Researcher: The target is the Bacteroides gliding motility-associated lipoprotein GldH: MNSRRKTNPTAFGRNLLQLLAVCALCACDKQAVYHNFHSLPSEGWSKQDTVVFDVTVPDSQTNYRLDIEIRNTNRYPYQDIGLGLCYCGPGISQTTTDSLHYILADRQGHWKGEGWGGLYQTRFPAGTIRIDSAGTYRLKLIHTLPNETLPGINDIGIRLVRQAGGSYPHQSAEK

The starting binder is a nanobody, numbered sequentially along its chain: QVQLQESGGGLVQAGGSLRLSCAASGNLDGIYSMGWYRQAPGKEREFVAAILEGDYPHYADSVKGRFTISRDNAKNTVYLQMNSLKPEDTAVYYCASDSNDYWGQGTQVTVSS

Predicted structure:
Amino acid sequence: MNSRRKTNPTAFGRNLLQLLAVCALCACDKQAVYHNFHSLPSEGWSKQDTVVFDVTVPDSQTNYRLDIEIRNTNRYPYQDIGLGLCYCGPGISQTTTDSLHYILADRQGHWKGEGWGGLYQTRFPAGTIRIDSAGTYRLKLIHTLPNETLPGINDIGIRLVRQAGGSYPHQSAEK
Amino acid sequence: QVQLQESGGGLVQAGGSLRLSCAASGNLDGIYSMGWYRQAPGKEREFVAAILEGDYPHYADSVKGRFTISRDNAKNTVYLQMNSLKPEDTAVYYCASDSNDYWGQGTQVTVSS
Repeated sequence: MNSRRKTNPTAFGRNLLQLLAVCALCACDKQAVYHNFHSLPSEGWSKQDTVVFDVTVPDSQTNYRLDIEIRNTNRYPYQDIGLGLCYCGPGISQTTTDSLHYILADRQGHWKGEGWGGLYQTRFPAGTIRIDSAGTYRLKLIHTLPNETLPGINDIGIRLVRQAGGSYPHQSAEK
Repeated sequence: QVQLQESGGGLVQAGGSLRLSCAASGNLDGIYSMGWYRQAPGKEREFVAAILEGDYPHYADSVKGRFTISRDNAKNTVYLQMNSLKPEDTAVYYCASDSNDYWGQGTQVTVSS
């Protein structure tokens, strides 16, 4: 229940529940301009398999926080995961490529994610993206572990959120 | 703290339907997921269904296709629509949040043959 209930009975006249439906999209994820997942094959995530997100960004001259979300099962055999992230599109003067490393389980093997019936979901920061031009951007993810086929990753997703203050200097150093 | 209150349980004939509700109240900061477990007499509690952040539903195999979980974030309420009920669905159904952090008191579901 991450979303906040934003009931506003006075907004836009008599259809307060319908206004809350618009705010419920924002309240489910209040600042996300994009929040979506791709399912991976039950036999595993191939090292050759690039997961592609086509993201339409409505704003120009805006900084966004990028989050990566991973849903793993108990079949995932490691404590950590390595990902390669690449993104490009209009308004980005050069393609950005990042190597990302995330911890999914503690040293005792307990998953850090929210667990339900053997499915665990974790959200990780992946940095800040500066978007100069509204448009459609392509984000690509691969796993960088040595496995040809990585078992136990059910879904991988991204979440793009506007940052307060927009044009603030360099925020990619955020821990 | 978080309080969870279940409702909607009862007696129903096999093949029938019930809708359970779980209303959450209290300090809901940091609560991202809610779901249902059930416990039949003499059995261990078992997972039924959950709705994760991003409104992603997840189901136990035994209920997939028959049960539907949904959430109304404006009301802090999660629903479990149970269709095609079978006698083996008879149990006390418990609402939970963040998998194991908070639990409701349970609501009895009884499916007669």

Where do they meet?

Modeller: The structures and binding effects here are all computed, not measured. The site is mostly on target strands, around W116. Binder S33 hydrogen-bonds to that tryptophan, while Y37, F47, A50, L52, H58 and A96 pack against it. Nearby, binder E53 forms a salt bridge with target R123. Each step mutates the template, the best design so far.

Researcher: What does L28->P do in CDR1?

Modeller: Predicted binding is about unchanged, so the template stays. Neither side chain holds a target contact, though the pose shifts and binder D98 stops packing on target E114.

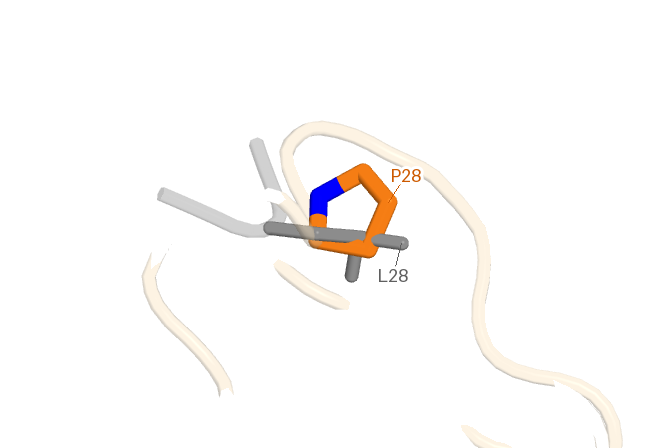
L28->P, with no target residue close enough to draw; close-ups show old side chains in gray, new ones in orange and target residues in blue. Only one of the repeated predictions is pictured each time, with dashes for its possible hydrogen bonds; the text goes by what most predictions agree on, which may be fewer bonds.

Researcher: And L52->P in CDR2 with D98->L in CDR3?

Modeller: That is a predicted loss. In the template, L52 packs against target W116 and Q121, and D98 against E114. The variant has no reliable pose. Proline may distort CDR2, but either mutation could be responsible.

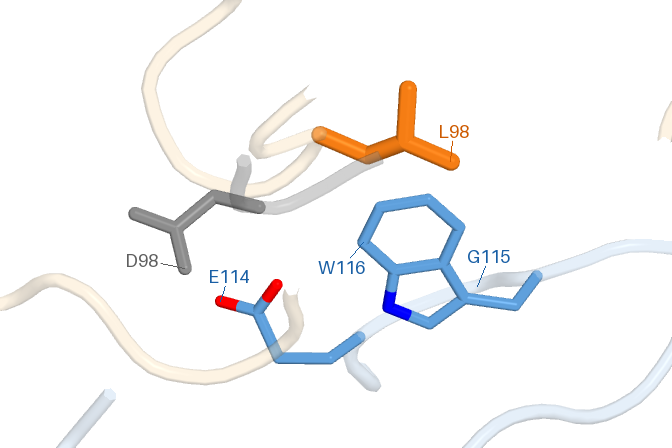
D98->L overlaid on the template's pose, near target E114, G115 and W116.

Researcher: What about I31->L in CDR1 with D55->W in CDR2?

Modeller: The pair is predicted to destabilize the complex. Neither original residue has a lasting target contact, and the variant cannot be placed with confidence, so contacts leave this unexplained.

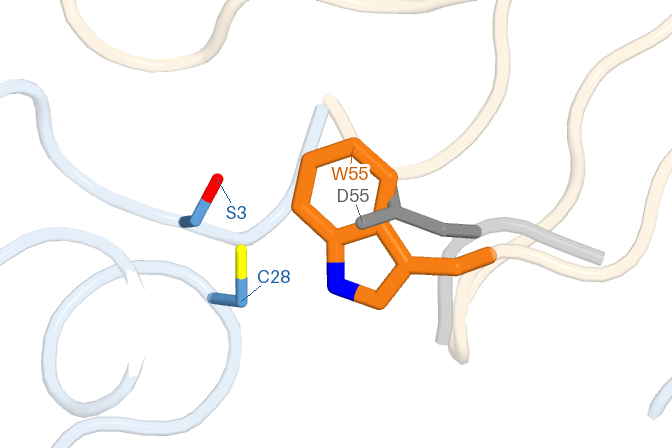
D55->W overlaid on the template's pose, near target S3 and C28.

Researcher: How does Y32->F in CDR1 fare?

Modeller: It is predicted to be neutral, and we keep the template. The binder sits differently, but the ring makes no steady contact with or without its hydroxyl.

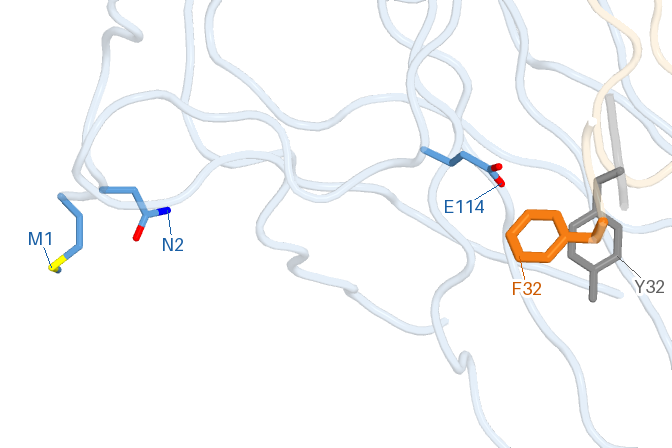
Y32->F with target M1, N2 and E114.

Researcher: Suppose we combine S33->L in CDR1 with L52->T.

Modeller: A predicted loss follows, and the pose becomes uncertain. Leucine cannot make serine's side-chain hydrogen bond to target W116, and threonine offers less nonpolar surface than L52 for W116 and Q121. Either could matter.

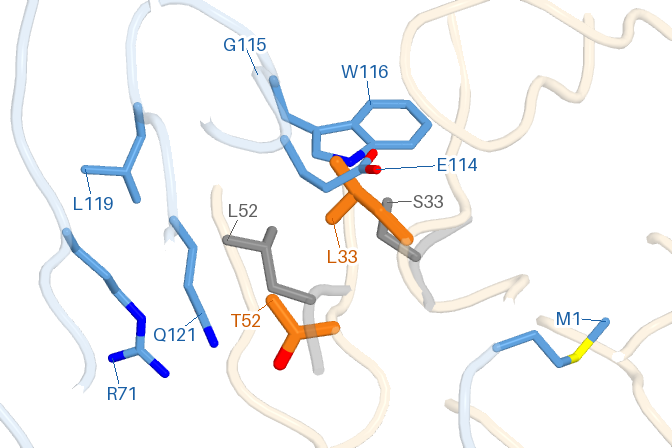
S33->L and L52->T overlaid on the template's pose, with target residues including W116 and Q121.

Researcher: And G35->E in CDR1 with S99->N in CDR3?

Modeller: They too are predicted to destabilize the complex. G35 only grazes target W116, as S99 does E114. No dependable pose emerges, but a charged glutamate could be hard to bury beside the tryptophan.

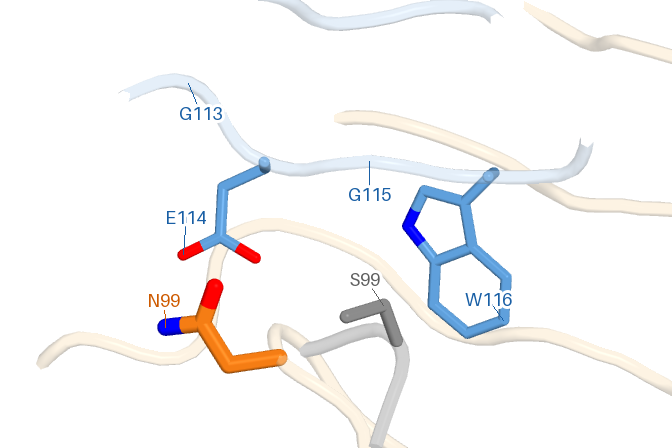
S99->N overlaid on the template's pose, near target E114 and W116.

Researcher: What happens with S97->D in CDR3?

Modeller: It brings a predicted loss. Serine just brushes target W116, and the aspartate variant has no trustworthy pose. I infer that a carboxylate is unwelcome at the edge of this nonpolar pocket.

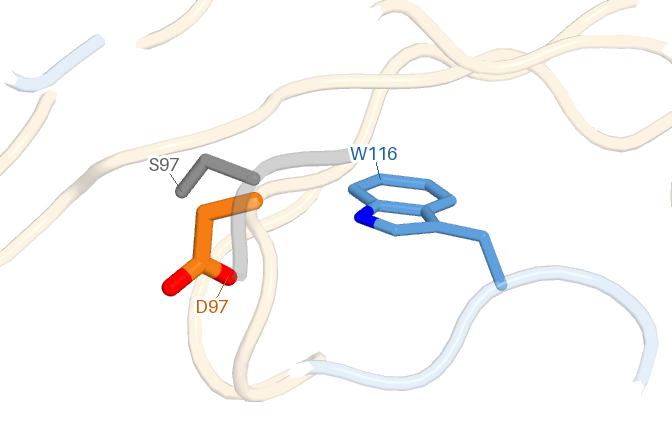
S97->D overlaid on the template's pose, beside target W116.

Researcher: How about G35->L alone?

Modeller: Another predicted loss, again without a reliable pose. Leucine is uncharged, so bulk may be the trouble where glycine leaves room for target W116.

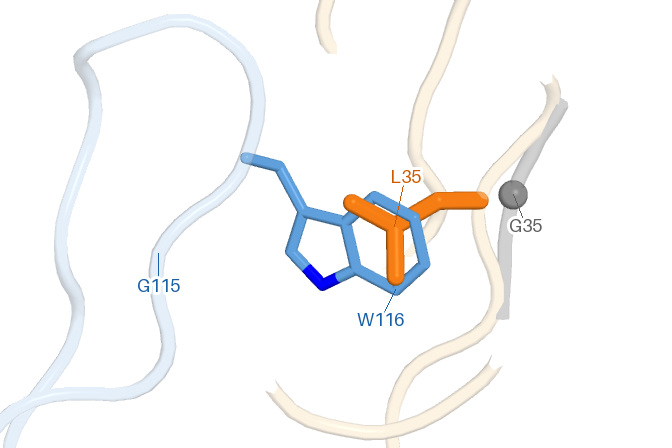
G35->L overlaid on the template's pose, near target G115 and W116.

Researcher: Then G35->A with Y56->L in CDR2?

Modeller: Predicted stability holds about level, so the template remains. Alanine grazes target W116 as glycine does, consistent with room for only a small residue. In a different pose, L56 packs on target F37, whereas Y56 lies against R71 and L119.

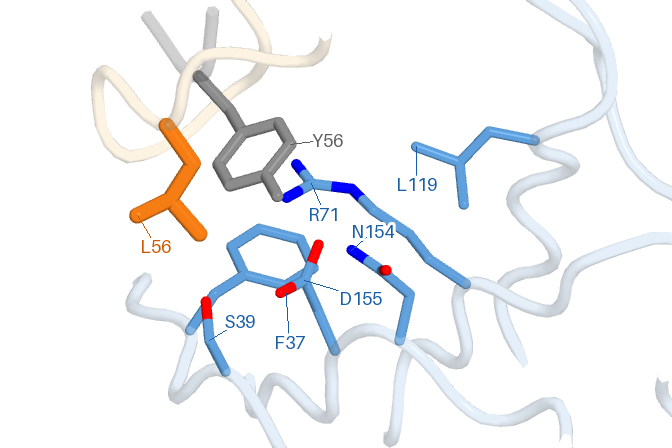
Y56->L with target residues including F37, R71 and L119.

Researcher: What does Y32->D do?

Modeller: It makes little predicted difference and is not kept. The pose shifts, but aspartate, like tyrosine here, finds no lasting partner on the target.

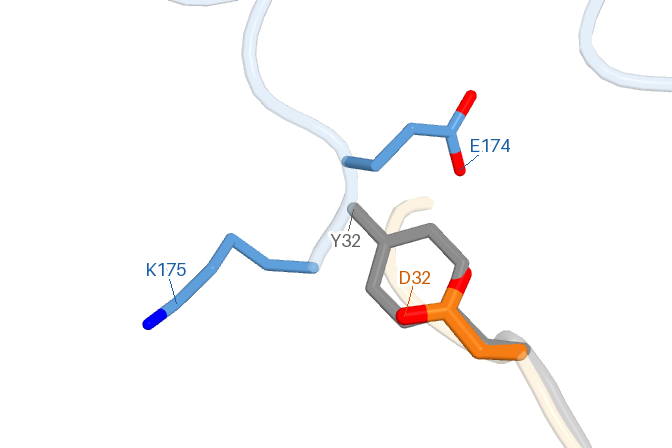
Y32->D, with the old binder overlaid on the new pose, near target E174 and K175.

Researcher: And D98->K with S99->G?

Modeller: These give a predicted gain and become the template. D98 puts a negative charge near target E114; lysine keeps the packing and removes that repulsion, though no salt bridge appears. G99, like serine, hardly reaches E114. Charge relief is a plausible cause, but the mutations come together and the pose also shifts.

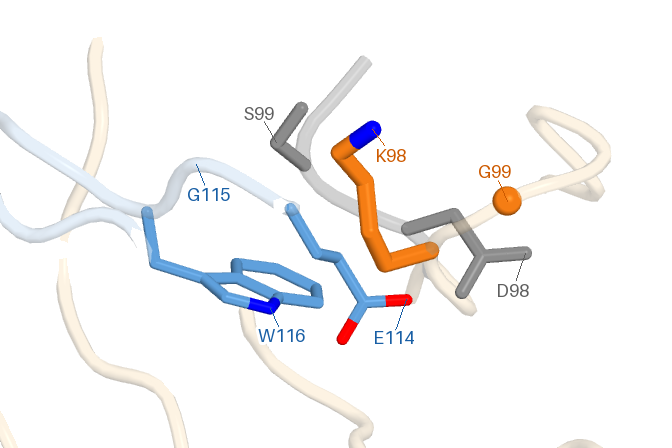
D98->K and S99->G with target E114, G115 and W116.

Researcher: What about S33->F with A50->G in CDR2?

Modeller: The predicted loss is large. In this template, S33 hydrogen-bonds to both target E114 and W116, and A50 packs against W116. The variant has no credible pose. Phenylalanine lacks the hydroxyl and may crowd the tryptophan, while glycine removes a supporting methyl group.

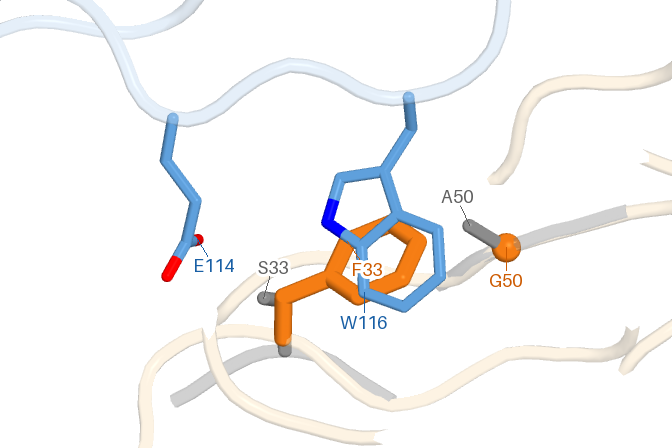
S33->F and A50->G overlaid on the template's pose, with target E114 and W116.

Researcher: And A50->I with E53->N in CDR2?

Modeller: They are predicted to destabilize the complex greatly, leaving its pose unresolved. Although near the acidic target residues D29 and E69, E53 forms the R123 salt bridge, packs on H35, and hydrogen-bonds to Q121 and, through its backbone, R71. Neutral asparagine cannot keep the salt bridge, and isoleucine may crowd W116. Their shares cannot be separated.

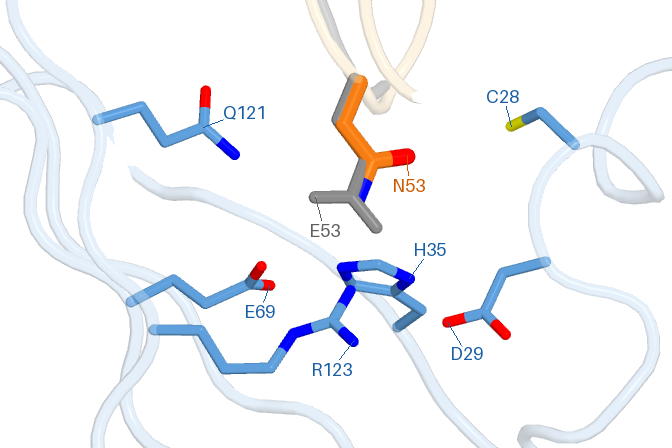
E53->N overlaid on the template's pose, with target residues including H35, Q121 and R123.

Researcher: How do G54->P and H58->Y in CDR2 fare?

Modeller: They bring a large predicted gain, and both enter the template. G54 has no steady contact, whereas proline packs against target H35 and F37 and may stiffen the loop. Y58 keeps histidine's packing on W116 and L119 and its hydrogen bond to the G117 backbone. It loses the bond to the W116 backbone but adds packing on G117.

As the pose shifts, binder E53 leaves target H35 and E69 and gains a backbone hydrogen bond to Q121. Better ring packing may explain the result, though neither mutation is isolated.

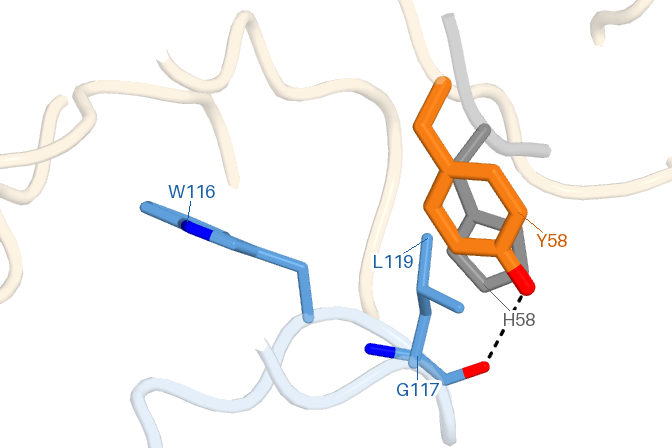
H58->Y with target W116, G117 and L119.

Researcher: What does P57->K do in CDR2?

Modeller: It is predicted to stabilize the complex and is carried forward. Neither residue holds a target contact, so the effect looks indirect. Binder Y32 now packs on target Q121, hydrogen-bonds to its backbone, and bonds to E114 through its own backbone. Removing proline may let the loops settle differently.

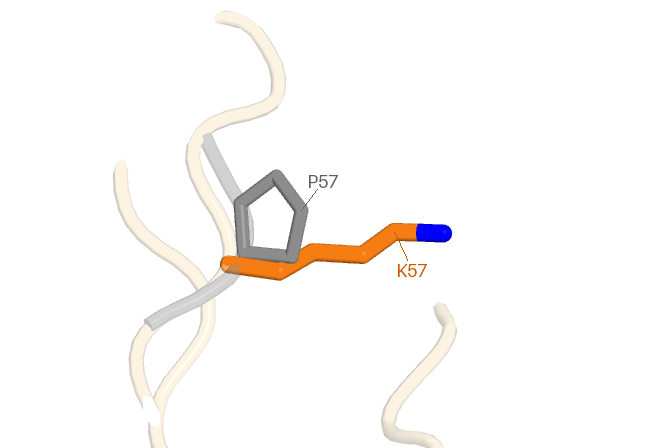
P57->K, with no target residue close enough to draw.

Researcher: Which design is best overall?

Modeller: The one carrying G54->P, P57->K, H58->Y, D98->K and S99->G, with a confidently modelled interface and a large predicted gain over the start: QVQLQESGGGLVQAGGSLRLSCAASGNLDGIYSMGWYRQAPGKEREFVAAILEPDYKYYADSVKGRFTISRDNAKNTVYLQMNSLKPEDTAVYYCASKGNDYWGQGTQVTVSS

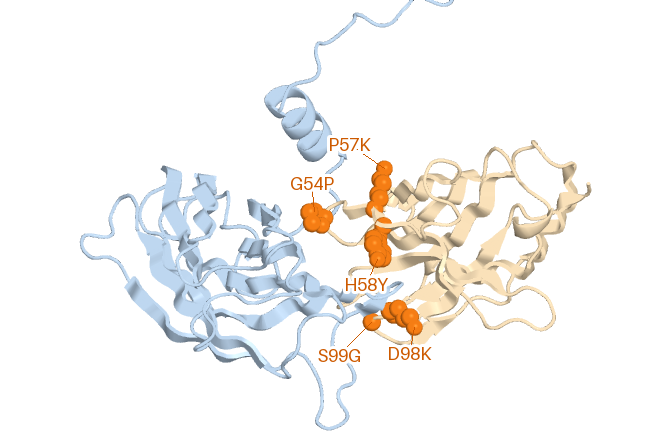
The final complex, with the target pale blue, the binder pale orange and side chains that differ from the start as orange spheres.

Researcher: What does this target want from a binder?

Modeller: The predictions favor a snug pocket for target W116, built from binder Y37, F47, L52 and Y58, with small A50 and A96 and a hydrogen-bonding S33. Around it, they favor proline at binder 54 against target H35 and F37, glutamate at 53 for R123, and lysine at 98 beside E114. Binder Y56 covers target R71 and L119, and Y32, free of steady contacts at the start, ends up against E114, Q121 and R123. Lysine is preferred to proline at 57.

They disfavor bulk at binder 35 and aspartate at 97. On the weaker evidence of paired mutations, they also argue against enlarging S33, replacing A50, L52 or E53, and leaving an acid at 98.